The binder, an antibody Fv, covers a mostly loop-built surface of the Parvularcula protein TonB, made up of a proline-rich stretch, a charged patch and the C-terminal tail of the sequence shown. All structures and changes in binding described here are computed, and none is measured.

Target: MISTKKSARASIPAALAAVFLGSVGSSFAMAQEPALVKAVPPEYPRAAERRDLEGEVIVSIVVGDDGSVSSATVVSATPPGIFDTAATRAVQRWKFEPGKPATLTKKIQFKLTG

Starting design: VH: QVQLQESGPGLVKPSETLSLTCTVSGGSISGRRYYWGWIRQPPGKGLEWIGSISSSGSTNYNPSLKSRVTISVDTSKNQFSLKMNSMTAADTAVYYCARIKRDSDKDDSGTPTLYLDYWGQGTLVTVSS VL: QSALTQPPSVSGAPGQRVAISCTGSSADFGLSYNVHWYQQLPRTAPKLLIYGNKNRASGVPDRFSGSQSGTSASLVITGLQPEDEADYFCQSTDFLGGARVFGTGTKVTVL

Numbering runs sequentially along each chain. Binder residues are marked heavy-chain or light-chain, and all others belong to the target. Each variant is built on and compared with the template, the best design so far.

Q: Heavy-chain Ser104, in CDR-H3, grazes Glu49. Which direction does predicted binding move with S104T?

A: Nowhere; it stays about flat. Threonine holds no steady target contact, so its extra methyl seems to have little to act on. The template stands.

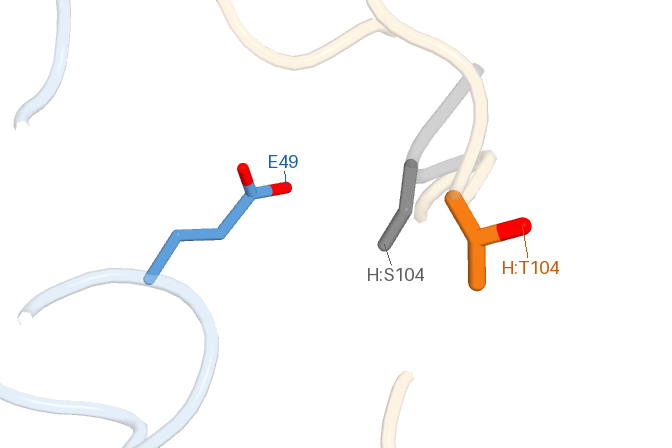
Heavy-chain S104T near Glu49, with the old side chain gray, the new one orange and the target blue. Dashes in these pictures mark polar contacts in a single prediction; the text follows the consensus of the predictions, so the two can differ.

Q: Heavy-chain Tyr35, in CDR-H1, rests against Leu112 and Thr113, while light-chain Asp94, in CDR-L3, has no steady contact. Is heavy-chain Y35F with light-chain D94R likely to harm binding?

A: Yes, likely harmful, and neither is kept. Phenylalanine retains the packing and arginine finds no partner, but the pose shifts and heavy-chain Gly110 loses its backbone hydrogen bond with Tyr44. Either the missing hydroxyl or the charge reversal could be responsible.

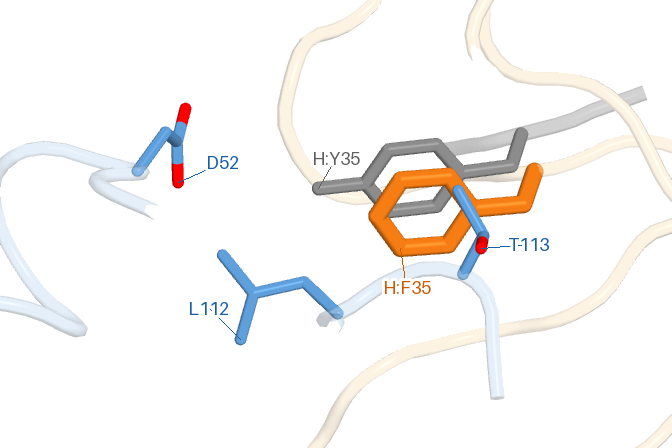
Heavy-chain Y35F with Asp52, Leu112 and Thr113.

Q: Heavy-chain Gly110, in CDR-H3, bonds backbone to backbone with Tyr44. In CDR-L3, light-chain Thr93 has no steady contact and light-chain Gly98 brushes Gln109 and Gly114. Would you expect heavy-chain G110V with light-chain T93W and G98N to help engagement?

A: Yes, it should help, and this becomes the template. In a shifted pose, valine keeps the backbone bond and leans on Glu43. Tryptophan makes no steady contact, and asparagine only skims Gln109. The added packing may contribute, though no replacement is tested alone.

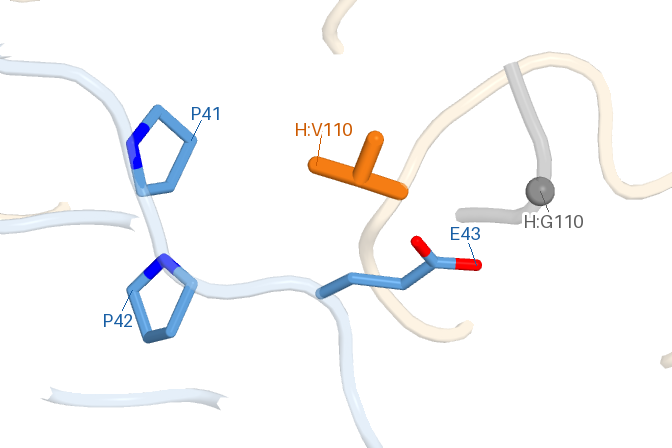
Heavy-chain G110V near Pro41, Pro42 and Glu43, with the old binder laid onto the new pose.

Q: Heavy-chain Ser52 and Ser54, in CDR-H2, lightly touch the tail, while heavy-chain Val110 meets Glu43 and Tyr44. What do heavy-chain S52Q, S54R and V110E do to binding?

A: They greatly impair predicted binding and are dropped. Glutamine stays marginal, arginine forms a salt bridge with Asp52, and glutamate forms one with Arg46. However, the pose moves, heavy-chain Arg102 loses Asp52, and heavy-chain Arg32 loses its bond to the Arg50 backbone. The new charge pairs may come at the expense of better ones.

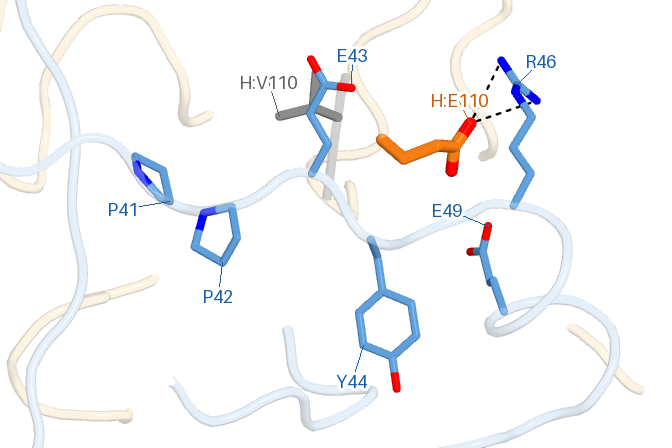
Heavy-chain V110E with Glu43, Tyr44, Arg46 and Glu49.

Q: Heavy-chain Thr111, in CDR-H3, grazes Pro41 and Pro42. In CDR-L3, light-chain Phe95 nestles among those prolines, Ala39 and Trp94, and light-chain Arg100 lies against Gly114. Where does predicted binding go with heavy-chain T111S plus light-chain F95L and R100S?

A: Sharply downward, so the template stays. The variant cannot be placed reliably, leaving its contacts unknown. Aromatic rings pair well with proline and tryptophan, which makes the lost phenylalanine a plausible but unproven cause.

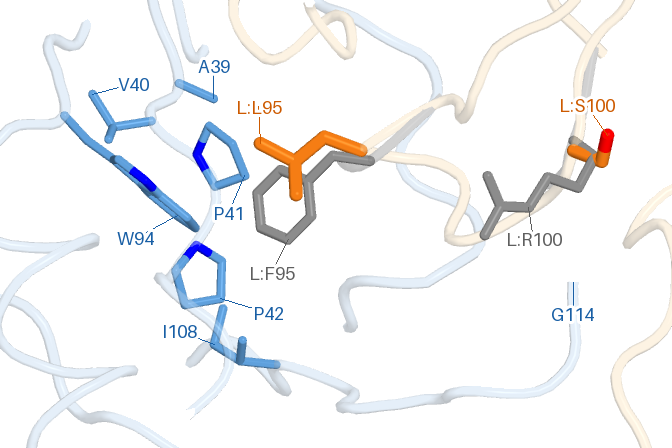
Light-chain F95L and R100S laid onto the earlier pose, near Pro41, Pro42, Trp94 and Gly114.

Q: Heavy-chain Arg102, in CDR-H3, forms salt bridges with Glu49 and Asp52 and touches Leu112. Light-chain Leu96, in CDR-L3, contacts Leu36 and Ala39. Is heavy-chain R102T with light-chain L96I likely to be harmful?

A: Yes, likely very harmful, and both are discarded. Threonine has no steady contact, isoleucine meets Trp94 instead, and heavy-chain Pro112 loses its packing as the pose shifts. A short, neutral residue probably cannot stand in for arginine at this acidic patch, although the isoleucine may share the blame.

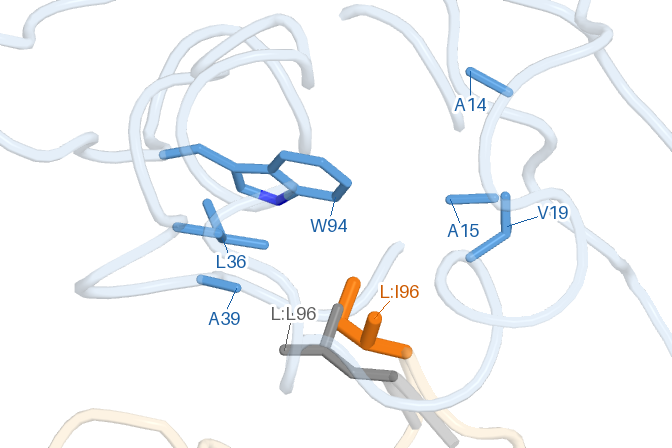
Light-chain L96I with Leu36, Ala39 and Trp94.

Q: Light-chain Leu31, in CDR-L1, touches Val40, and light-chain Arg100 sits against Gly114. Would you expect light-chain L31T and R100L to help the binder engage?

A: Yes, they should, and both enter the template. Threonine gives up the Val40 contact, while leucine still covers Gly114. The pose adjusts, bringing heavy-chain Ser52 against Gly114 and adding hydrogen bonds from heavy-chain Ser58 to Thr113 and light-chain Ala27 to the Ala39 backbone. The benefit may lie in this reseating.

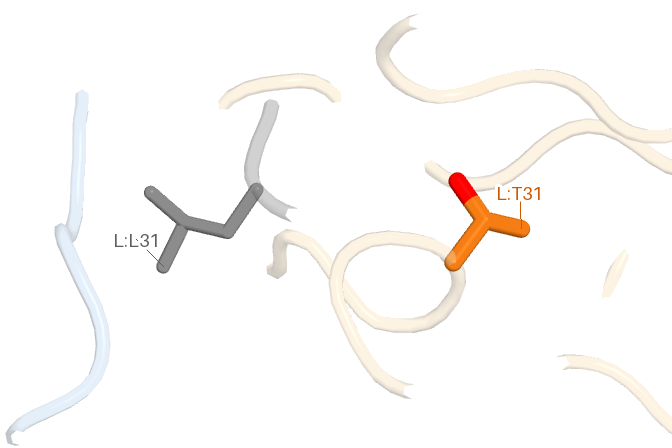
Light-chain L31T, with the old binder laid onto the new pose and no target residue close enough to draw.

Q: In CDR-H3, heavy-chain Lys106 brushes Arg46 and heavy-chain Pro112 lies against Tyr44 and Leu112. Light-chain Leu100 covers Gly114. Explain what heavy-chain K106G and P112I with light-chain L100R do to binding.

A: They impair modelled binding and are not retained. The glycine backbone bonds to Arg46 and isoleucine keeps proline's partners, but the restored arginine hardly reaches Gly114. Heavy-chain Trp49 and Ser52 also lose their bonds to that residue, suggesting that a looser hold on the tail outweighs the gains.

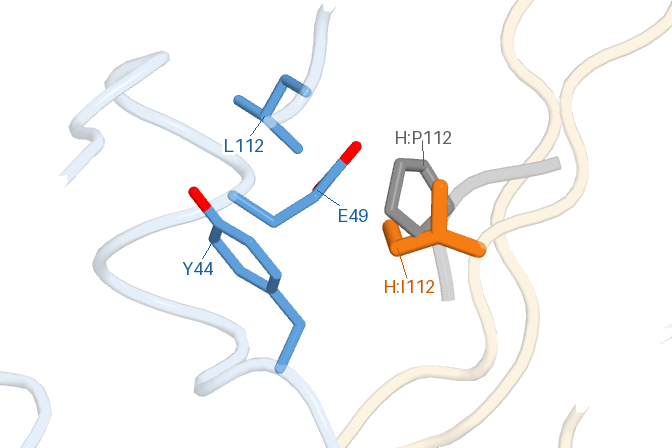
Heavy-chain P112I with Tyr44, Glu49 and Leu112.

Q: Heavy-chain Ile100, in CDR-H3, only just reaches Gly114. Which direction does predicted binding move with I100T?

A: Upward, giving a new template. Threonine fits against Gly114 and hydrogen-bonds to its backbone, while heavy-chain Trp49 gives up its own bond there. This lone replacement suggests that a small hydroxyl-bearing side chain suits the exposed backbone better than a purely hydrocarbon one.

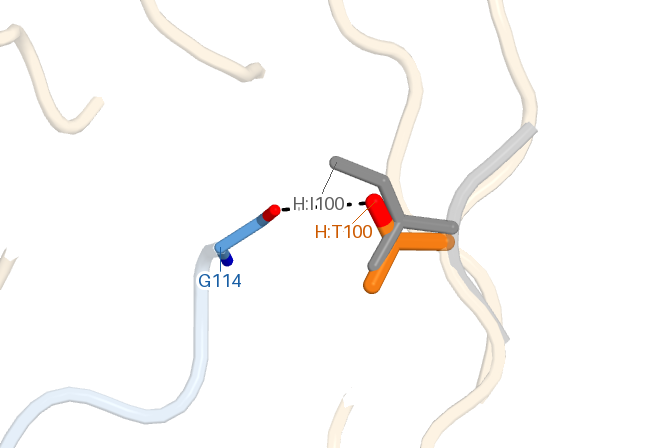
Heavy-chain I100T beside Gly114.

Q: Light-chain Ser32, in CDR-L1, skims Pro41. Is S32G likely to be harmful to binding?

A: No, likely neutral, and the template is unchanged. Glycine has no steady contact, while heavy-chain Pro112 picks up Glu49. The serine apparently contributes little.

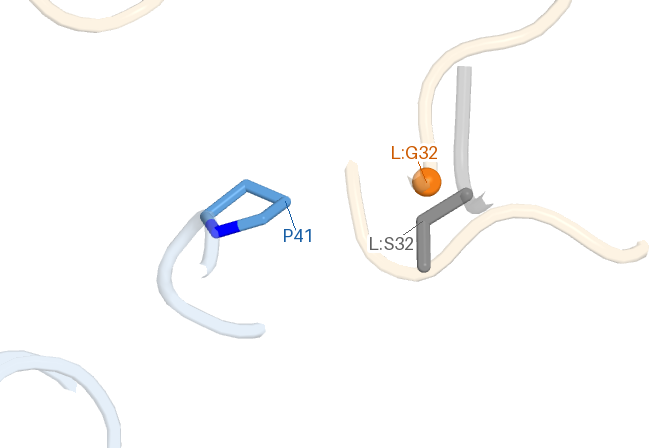
Light-chain S32G beside Pro41.

Q: Heavy-chain Leu114, in CDR-H3, grazes Leu112 and Gly114. Light-chain Trp93 now rests on Lys111 and Gly114, while light-chain Gly97, also in CDR-L3, has no steady contact. Would you expect heavy-chain L114N with light-chain W93Y and G97L to help?

A: No, predicted engagement seems about the same, and none is kept. Asparagine bonds to the Leu112 backbone and meets Gly114, but tyrosine only brushes Lys111 and leucine finds no partner. Heavy-chain Val110 also loses its Tyr44 bond, so gains and losses may cancel.

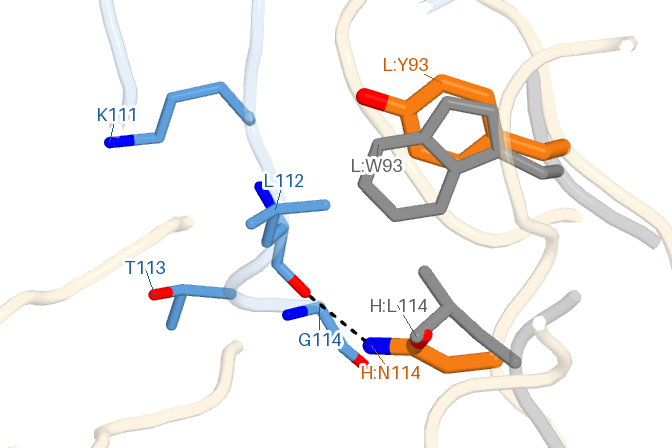
Heavy-chain L114N and light-chain W93Y with the tail from Lys111 to Gly114.

Q: Heavy-chain Asn60, in CDR-H2, lies along Lys111 and Thr113, bonding to the latter's backbone. Light-chain Phe95 contacts Ala39 through Pro42 and Trp94, and light-chain Asn98 meets Gln109 and Lys111. What does heavy-chain N60L with light-chain F95Y and N98L do to binding?

A: It severely impairs predicted binding and is set aside. No dependable arrangement of the complex emerges. The leucines remove hydrogen-bonding groups beside polar residues, and tyrosine brings a hydroxyl into a largely nonpolar site; any of these could matter.

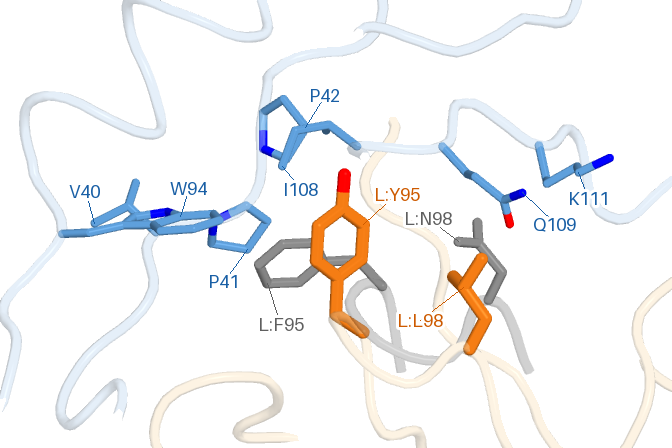
Light-chain F95Y and N98L with Pro41, Pro42, Trp94, Gln109 and Lys111.

Q: In the present template, heavy-chain Ser104 still grazes Glu49. Which way does predicted binding move with S104T here?

A: It stays roughly level, so serine remains. This time threonine hydrogen-bonds to Glu49, and heavy-chain Arg33 gains a salt bridge there. Heavy-chain Val110 loses its packing with Pro41 and Glu43, possibly offsetting the gains.

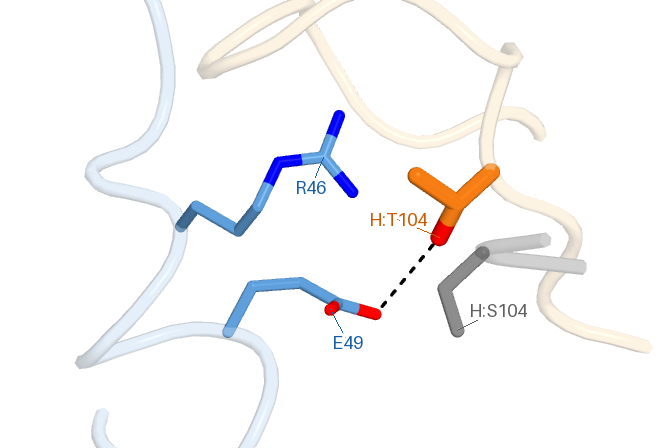
Heavy-chain S104T with Arg46 and Glu49.

Q: Heavy-chain Leu114 lightly touches Leu112 and Gly114. Is L114I likely to be harmful to binding?

A: Yes, likely harmful, and leucine stays. Isoleucine sits closer against Gly114, but heavy-chain Ser52 loses its packing there, and heavy-chain Ser58 and Asn60 lose bonds to Thr113. Branching next to the backbone, which both leucine and asparagine lack, may nudge the tail away from CDR-H2.

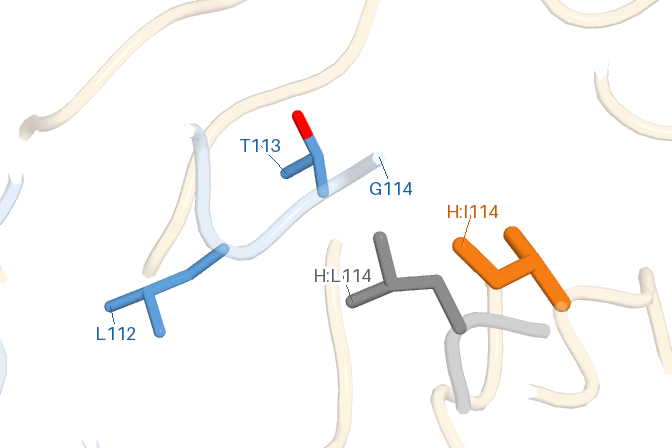
Heavy-chain L114I with Leu112, Thr113 and Gly114.

Q: Heavy-chain Asn60 contacts Lys111 and bonds to the Thr113 backbone. Would you expect N60D to help engagement?

A: No, it should hinder engagement greatly, and it is not adopted. Aspartate forms a salt bridge with Lys111 and still bonds to Thr113, though no longer to its backbone. Heavy-chain Ser52 loses Gly114, and heavy-chain Ser58 loses its bond to Glu54. The position seems to need asparagine's neutral, hydrogen-donating amide, which the leucine tried earlier also lacks.

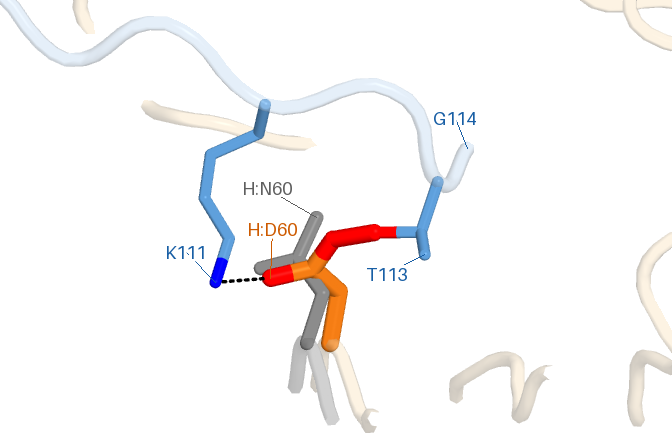
Heavy-chain N60D with Lys111, Thr113 and Gly114.

The best design overall is the template that carries heavy-chain I100T and G110V with light-chain L31T, T93W, G98N and R100L. Its interface is modelled with confidence, and it is predicted to bind far better than the start.

Final design: VH: QVQLQESGPGLVKPSETLSLTCTVSGGSISGRRYYWGWIRQPPGKGLEWIGSISSSGSTNYNPSLKSRVTISVDTSKNQFSLKMNSMTAADTAVYYCARTKRDSDKDDSVTPTLYLDYWGQGTLVTVSS VL: QSALTQPPSVSGAPGQRVAISCTGSSADFGTSYNVHWYQQLPRTAPKLLIYGNKNRASGVPDRFSGSQSGTSASLVITGLQPEDEADYFCQSWDFLGNALVFGTGTKVTVL

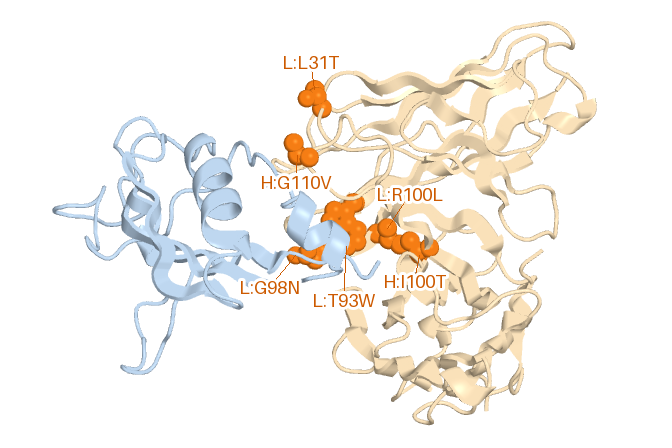
The final complex, with the target pale blue, the binder pale orange and side chains that differ from the start as orange spheres.

At the target's tail, Lys111 to Gly114, the predictions favor small, neutral hydrogen-bonding side chains: heavy-chain Ser52, Ser58, Asn60 and Thr100. Heavy-chain Tyr35 and light-chain Trp93 and Leu100 supply the surrounding packing. Only the threonine and asparagine have support from single replacements.

At the charged patch, the predictions favor heavy-chain Arg102 facing Glu49 and Asp52, with heavy-chain Arg32 alongside. Along the proline-rich stretch, they favor light-chain Phe95 against the prolines and Trp94, and compact, nonpolar heavy-chain Val110 and Pro112 near Tyr44, with the backbone bond to it preserved.

They disfavor aspartate at heavy-chain position 60 and isoleucine at heavy-chain position 114. Variants that replace heavy-chain Arg102 or light-chain Phe95 also fare very poorly, though always alongside other replacements. Above all, the predictions warn against gaining a salt bridge or closer packing at the cost of the established hold on the tail or the charged patch.